# Nanobody design against an HPt domain-containing protein

The target is an HPt domain-containing protein from Flavobacteriales.

Target sequence: MEMHPRFDQYDAIFGDDPQAYQEFLEALEATLIKSKRNLLEAAAAQDWNVISATRHSLKPTMTLLGAEPVNDLLHQWRPSMSALDPSALDAMLSLVLDAIADKKAKTA

Starting nanobody, numbered sequentially along the chain: QVQLQESGGGLVQAGGSLRLSCVASGRTISNDGMVWFRQAPGKERKFVAAILLEMPESAESVKGRFTISRDNAKNTVHLQMNSLKPEDTAVYYCHSKDLGTGAKYWGKGTQVTVSS

Predicted complex (target, then binder):
Amino acid sequence: MEMHPRFDQYDAIFGDDPQAYQEFLEALEATLIKSKRNLLEAAAAQDWNVISATRHSLKPTMTLLGAEPVNDLLHQWRPSMSALDPSALDAMLSLVLDAIADKKAKTA
Amino acid sequence: QVQLQESGGGLVQAGGSLRLSCVASGRTISNDGMVWFRQAPGKERKFVAAILLEMPESAESVKGRFTISRDNAKNTVHLQMNSLKPEDTAVYYCHSKDLGTGAKYWGKGTQVTVSS
Repeated sequence: MEMHPRFDQYDAIFGDDPQAYQEFLEALEATLIKSKRNLLEAAAAQDWNVISATRHSLKPTMTLLGAEPVNDLLHQWRPSMSALDPSALDAMLSLVLDAIADKKAKTA
Repeated sequence: QVQLQESGGGLVQAGGSLRLSCVASGRTISNDGMVWFRQAPGKERKFVAAILLEMPESAESVKGRFTISRDNAKNTVHLQMNSLKPEDTAVYYCHSKDLGTGAKYWGKGTQVTVSS
């Protein structure tokens, strides 16, 4: 499944202020790096409080970016599962972070 | 006629707190992108915090200290400012953008002065 993060909603808000856009994207990138780390660690520890909270906090951002495969994958994670495989989540979130880095470079 | 009106600024000692409010009239802002900016004397305007849908985001320089929130029932956006430092001294502006029409709105600004 191909995922192509989109920035049209952020362009609508920040597109006429490249400096503010750069600062916002830097902040968003840092937040997503932390969320990714938290999810990967929580998956290994089966910490469902952290999984649930981080999934909830990510959902609007993934929707705005058009990264619904992340939301779909996290929805599949259930406490009844005997083990979680974080590799697809890691790959998808890395792809989103790469897109943000590319957008930052083009906006600078 | 659409207006954004900031309030809650003032003089505060370093380490203190302020809560800024931005009340909109003339339209409902619940689905707008809402942003706080600040501008210190002689400097460029800087991004402080934004809330897009349900996702707040704060600039790295204020992350952990400043929190943006939205109260849709009161058509209001807030900026909670904790652990204030003299470098936070600036005029703070509320900004909204109607994602449907592209229309942009600015408040007049509210002064925040943090004394050491």

All structures and binding outcomes described here are computational predictions, not measurements.

## 1. A59M/L99T

In the binder's CDR2, A59 grazes target A27, while L99 in CDR3 packs against target I13. What A59M/L99T produces is weaker predicted binding. M59 still only grazes A27, and T99 makes no lasting contact. The shorter, more polar threonine probably gives up useful hydrophobic packing, although the two mutations are not tested separately.

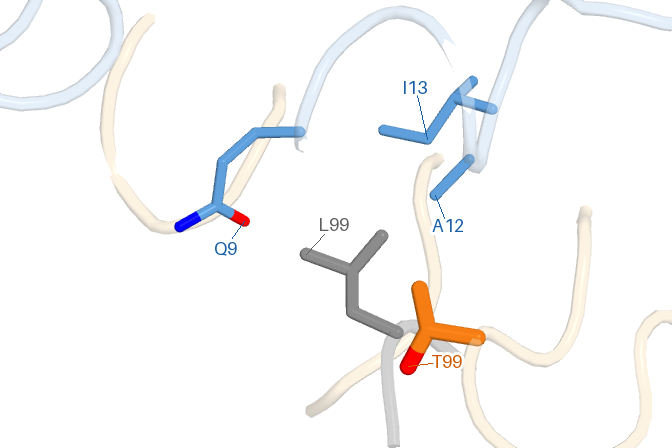
L99T beside target Q9, A12 and I13, with the old side chain gray, the new one orange and target residues blue. These views use one predicted model apiece and draw its polar contacts as dashes; the text goes by what most predictions agree on, which may be fewer bonds.

## 2. L53G

L53 in CDR2 rests against target L64. Against the running best, L53G is predicted to leave the nanobody a much poorer binder. No reliable pose emerges. Glycine removes a hydrophobic contact and loosens the backbone, and either could matter in this particular sequence.

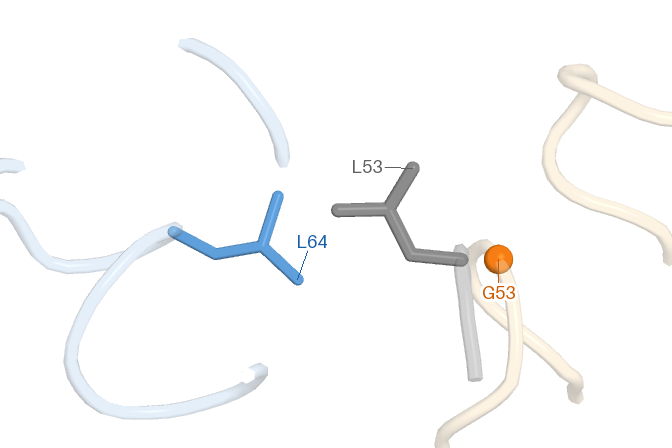
L53G near target L64, with the variant laid onto the earlier design's pose.

## 3. G33L/M55T/E57S

G33 in CDR1 lies at the edge of target I13. In CDR2, M55 packs against target P60, and E57 lies across target F24, A27 and L28 while hydrogen bonding to T31. G33L/M55T/E57S is predicted to reduce affinity sharply. The binder cannot be placed with confidence. Shortening two contacting side chains may strip away packing, but the added leucine could also contribute.

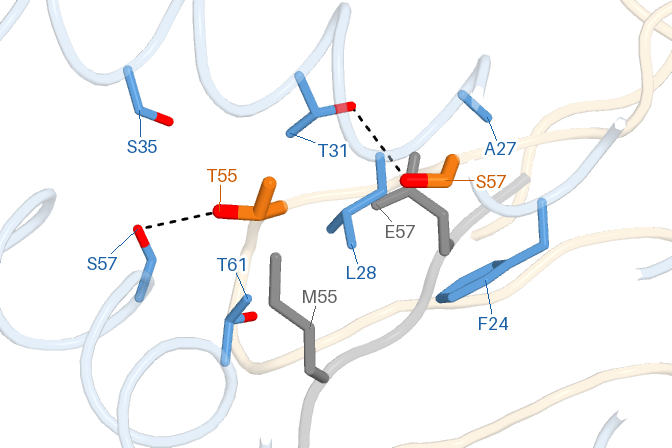
E57S and M55T with target residues including F24, A27, L28, T31 and T61.

## 4. V35L/S58K

V35 in CDR1 meets target F14, and S58 in CDR2 brushes target A27. Modeling suggests that, upon V35L/S58K, the binder loses much of its affinity. Its pose is uncertain, so crowding of F14 by leucine and a poorly accommodated lysine are both only possibilities.

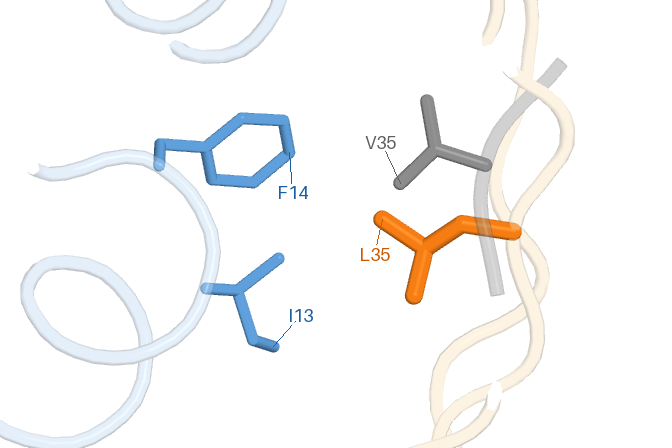
V35L beside target I13 and F14.

## 5. A50I/E54Y/S58W

All three positions lie in CDR2. A50 packs against target F24, whereas E54 and S58 only skim target P60 and A27, respectively. Variant A50I/E54Y/S58W is predicted to be affinity-lowering. It yields no dependable pose. Three larger side chains may be more than the loop can accommodate, but none can be singled out.

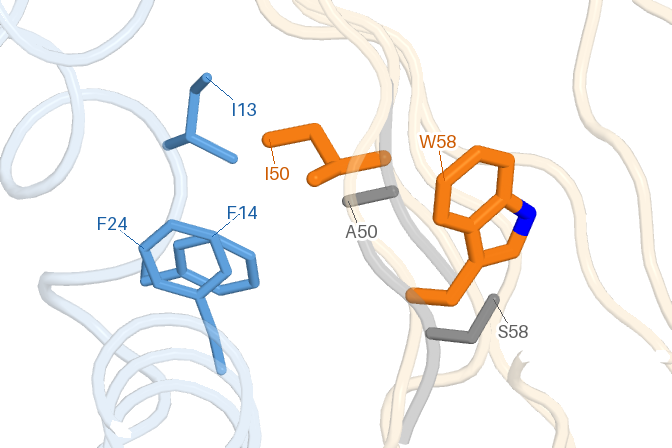
A50I and S58W, shown with target I13, F14 and F24.

## 6. E57K/S58R/L99M

Binder E57 contacts target F24, A27, L28 and T31, with S58 just reaching A27 and L99 resting on I13. Predicted affinity following E57K/S58R/L99M turns out far lower. The binding geometry is unresolved. Two adjacent positive charges may suit this largely nonpolar stretch of helix poorly, although the CDR3 mutation complicates that reading.

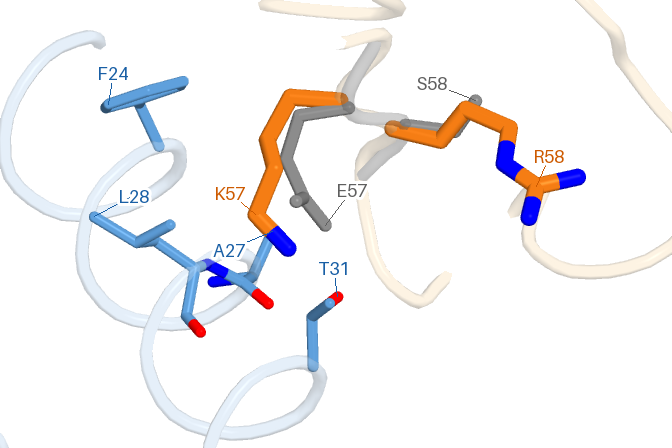
E57K and S58R near target F24, A27, L28 and T31, with the variant laid onto the earlier design's pose.

## 7. L52K/L99I

L52 in CDR2 sits against a hydrophobic cluster of target Y10, I13 and F24, and L99 shares I13. L52K/L99I produces weaker predicted binding. K52 touches I13 and L64 but neither aromatic ring, and I99 has no persistent partner. Binder M55 gains target T61, while binder K97 loses its packing on I13. A charge in this cluster is a plausible cost, as is the lost packing from CDR3.

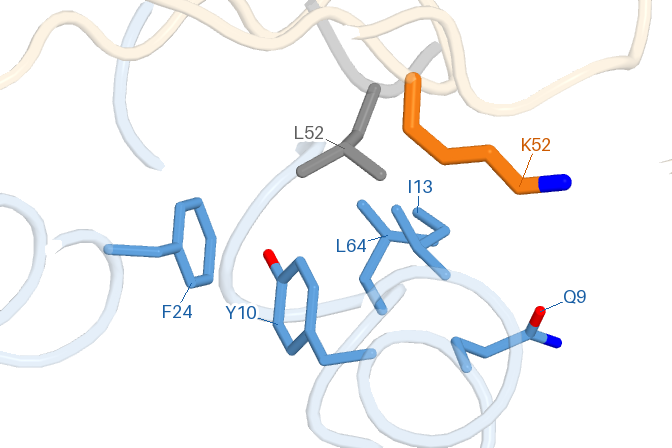
L52K among target Q9, Y10, I13, F24 and L64.

## 8. A50I/E57P

Binder A50 and E57 both pack against target F24, and E57 extends to A27, L28 and T31. Against the running best, still the starting design, A50I/E57P is predicted to make a far poorer binder. No convincing pose is found. Proline cannot reproduce glutamate's side-chain hydrogen bond and may distort CDR2, but A50I, also present in candidate 5, could share the blame.

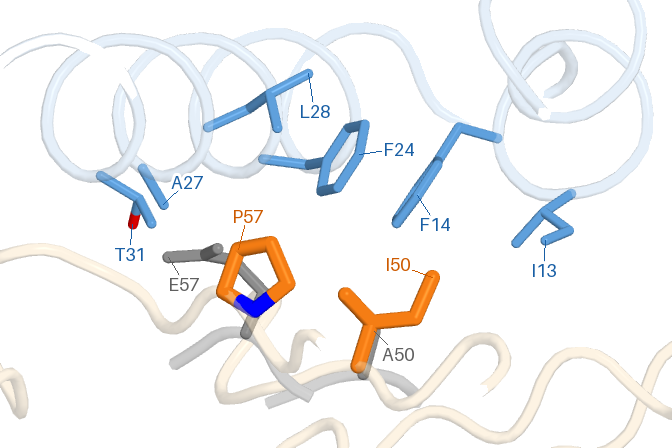
A50I and E57P with target I13, F14, F24, A27, L28 and T31.

## 9. L52I

This candidate exchanges the leucine that contacts target Y10, I13 and F24 for its isomer. Compared with the running best, L52I is predicted to enhance affinity, and it is carried forward. I52 keeps all three partners and adds target L64. Its different branching apparently fits the cluster better while keeping it nonpolar.

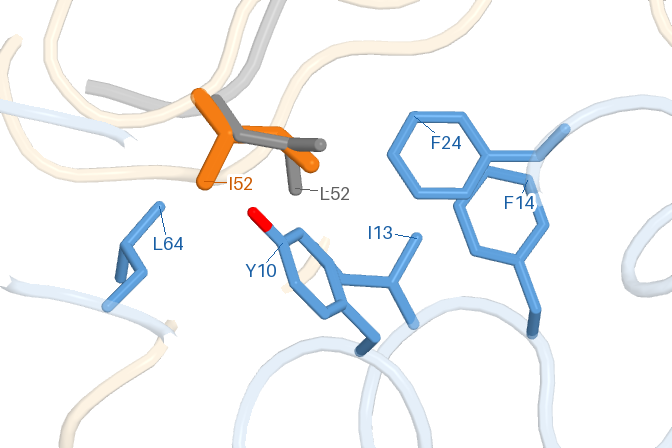
L52I among target Y10, I13, F14, F24 and L64.

## 10. A50L

In the new running best, binder A50 only grazes target F14 and F24. Modeling suggests that, upon A50L, the binder roughly retains its affinity, and the mutation is not kept. L50 packs against target Y10, I13, F14 and F24, while binder E54 gains P60 and M55 gains F24 and L64. However, binder V35 loses F14 and I52 loses F24. The leucine seems to displace its neighbors, offsetting what it adds.

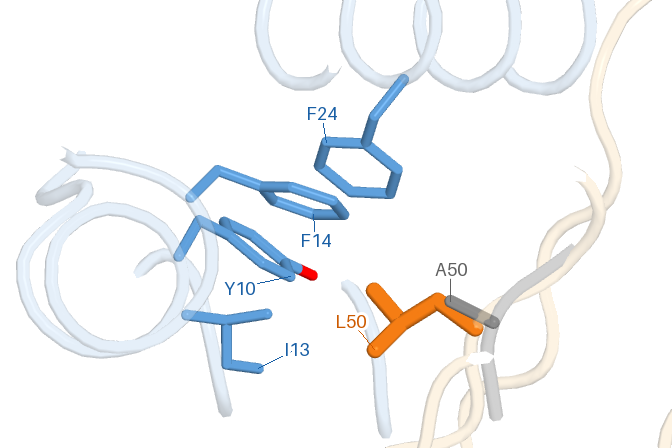
A50L facing target Y10, I13, F14 and F24.

## 11. I52D/L99F

Binder I52 contacts target Y10, I13, F24 and L64, and L99 lies against I13. Variant I52D/L99F is predicted to be strongly affinity-lowering. No trustworthy pose results. Burying a carboxylate among hydrophobic residues is usually costly, which would agree with the lysine in candidate 7, although both candidates also alter position 99.

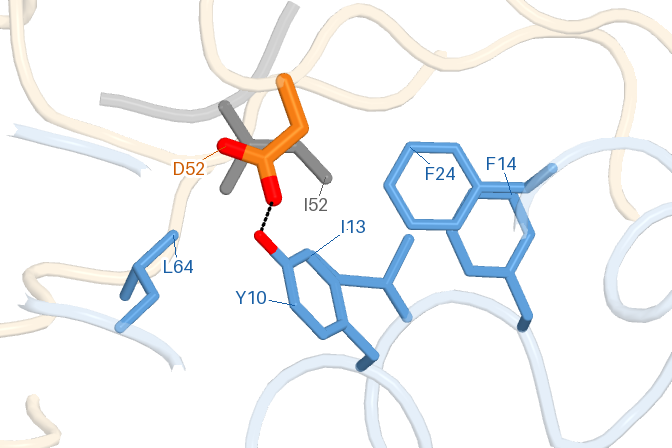
I52D among target Y10, I13, F14, F24 and L64.

## 12. L53G/S58A

Binder L53 packs against target L64, and S58 sits at the margin of target A27. Predicted affinity following L53G/S58A turns out higher, and both mutations join the running best. G53 has no steady partner and A58 still only brushes A27, but binder E54 now packs against target P60 and M55 against F24.

The contrast with candidate 2 shows that the effect of L53G depends on its context. With I52 now covering L64, the leucine may be dispensable, and glycine may let the loop settle. S58A could equally contribute.

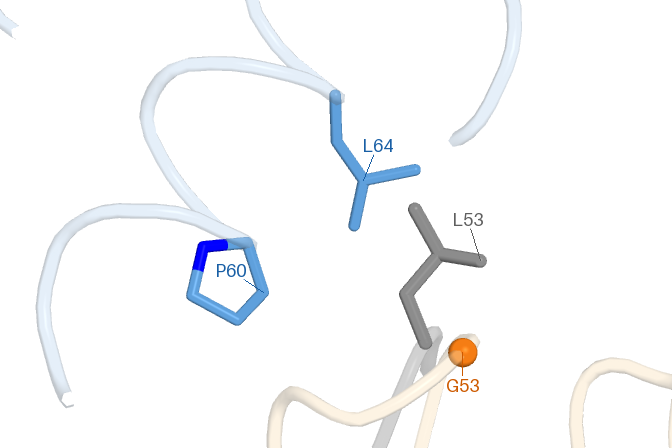
L53G near target P60 and L64.

## 13. E54D

E54 in CDR2 now leans on target P60. What E54D produces is essentially unaltered predicted binding, so glutamate stays. D54 keeps the same contact and charge, suggesting that the exact length of the side chain matters little here.

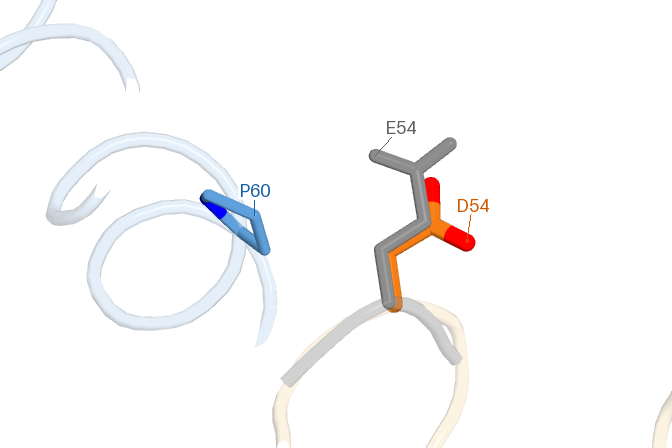
E54D beside target P60.

## 14. P56T

P56 in CDR2 makes no sustained contact with the target. Against the running best, P56T is predicted to leave the nanobody a better binder, and it is retained. T56 has no steady contact either, while binder I52 loses target F24 and binder E60 loses target A27. The contacts do not explain the gain, though releasing proline's backbone constraint may help the loop.

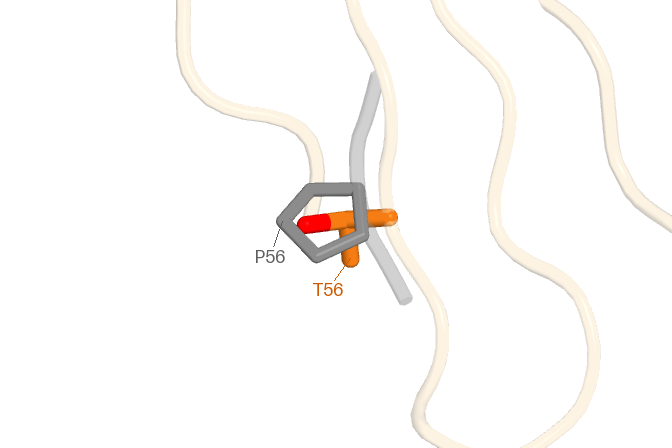
P56T, with no target residue close enough to be drawn.

## 15. V35S/E54R

Binder V35 packs against target F14, and E54 against target P60. V35S/E54R is predicted to reduce affinity relative to the running best. S35 hardly reaches F14, whereas R54 keeps P60. Lost hydrophobic cover on the phenylalanine is a likely cause, but the charge reversal cannot be excluded.

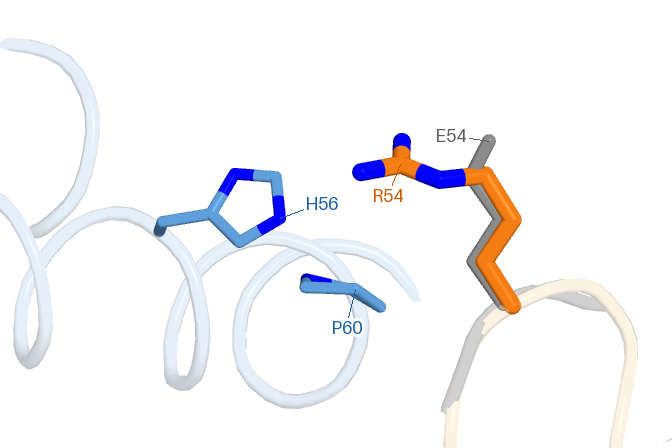
E54R near target H56 and P60.

## 16. E57I

Binder E57 still spans target F24, A27 and L28 and hydrogen bonds to T31. Modeling suggests that, upon E57I, the binder loses affinity. I57 packs against all four residues but cannot form that hydrogen bond. In this pose, glutamate apparently offers a useful combination of a nonpolar stem and a polar tip.

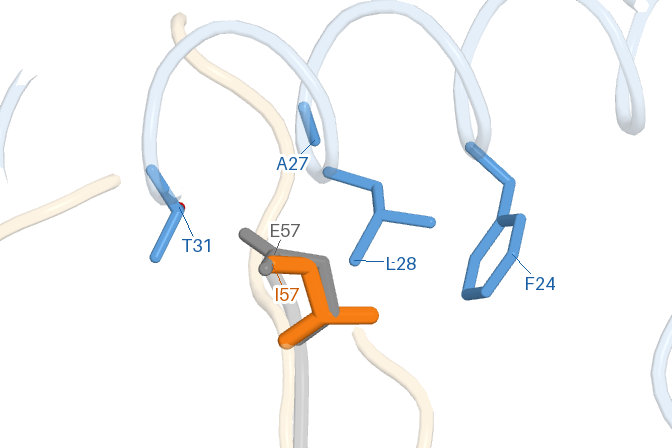
E57I against target F24, A27, L28 and T31.

## 17. G33V/I52F/K97A

Binder G33 skims target I13, and I52 contacts target Y10, I13 and L64. K97 in CDR3 packs against target A12 and I13 and hydrogen bonds to the A12 backbone. Variant G33V/I52F/K97A is predicted to be affinity-enhancing and becomes the running best.

The pose shifts. V33 packs against I13, F52 faces target P60, T61 and L64, and A97 keeps the packing without the hydrogen bond. In the framework, F37 gains target F14 and D17, and R45 adds packing on D17. Binder K46 loses its salt bridge to target E23, E54 loses its packing on P60, and M55 leaves target Y10. Valine may take over I13 as phenylalanine covers a neighboring patch, but no single mutation can be credited.

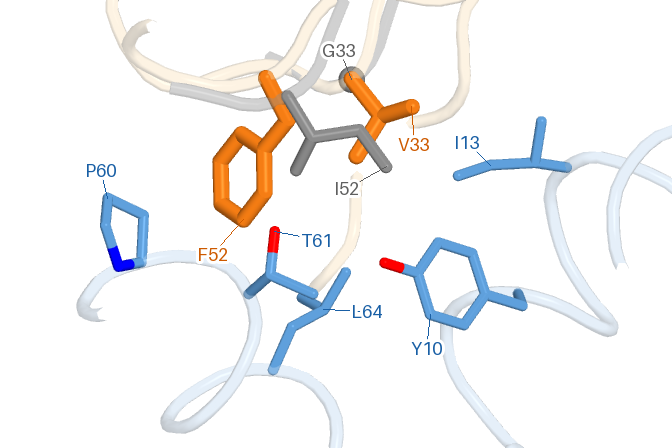
I52F and G33V with target Y10, I13, P60, T61 and L64, with the old binder laid onto the new pose.

## What the predictions favor

The best design overall is candidate 17, which carries G33V/L52F/L53G/P56T/S58A/K97A. It has a confidently modeled interface and is predicted to bind far better than the starting nanobody.

Final sequence: QVQLQESGGGLVQAGGSLRLSCVASGRTISNDVMVWFRQAPGKERKFVAAIFGEMTEAAESVKGRFTISRDNAKNTVHLQMNSLKPEDTAVYYCHSADLGTGAKYWGKGTQVTVSS

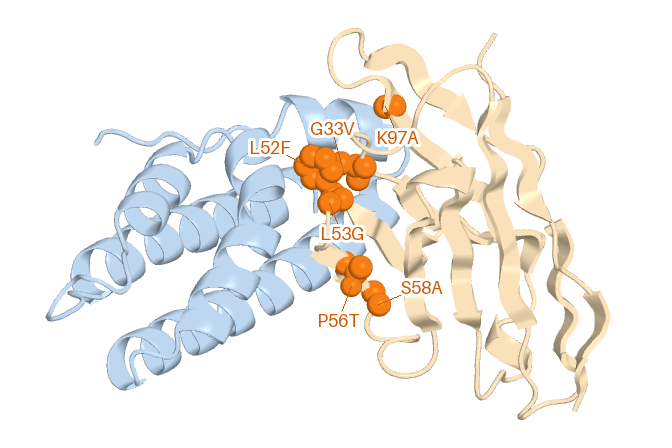
The final complex, with the target pale blue, the binder pale orange and side chains that differ from the start as orange spheres.

The predictions favor hydrophobic cover over the target's helices. Binder V33 and A97 meet target I13, V35 and framework F37 and F47 meet F14, and F47 and A50 meet F24. Position 52 suits isoleucine or, in the shifted pose, phenylalanine against target P60, T61 and L64. Binder M55 covers target T31, L32, L58 and T61, and L99 reaches target Q9 and L64. Glutamate remains preferred at position 57, over target F24, A27 and L28, although its hydrogen bond to T31 is absent from the final model.

Polar contacts complete the interface. Binder R45 and K104 form salt bridges with target loop residues D17 and D16, respectively, and binder E54 hydrogen bonds to target H56. Binder H95 and K104 bond to the backbone of target I13 and A12, and the F47 backbone to target E23. Apart from position 54, these sites are untested by mutation.

The predictions argue against replacing E57 and, less directly because the mutations come in combinations, against charge at position 52, bulky residues at 58, and substitutions of V35 or L99. Extra bulk at 50 brings no modeled benefit. Glycine at 53 is favored only alongside other CDR2 mutations, so this loop is best judged as a whole.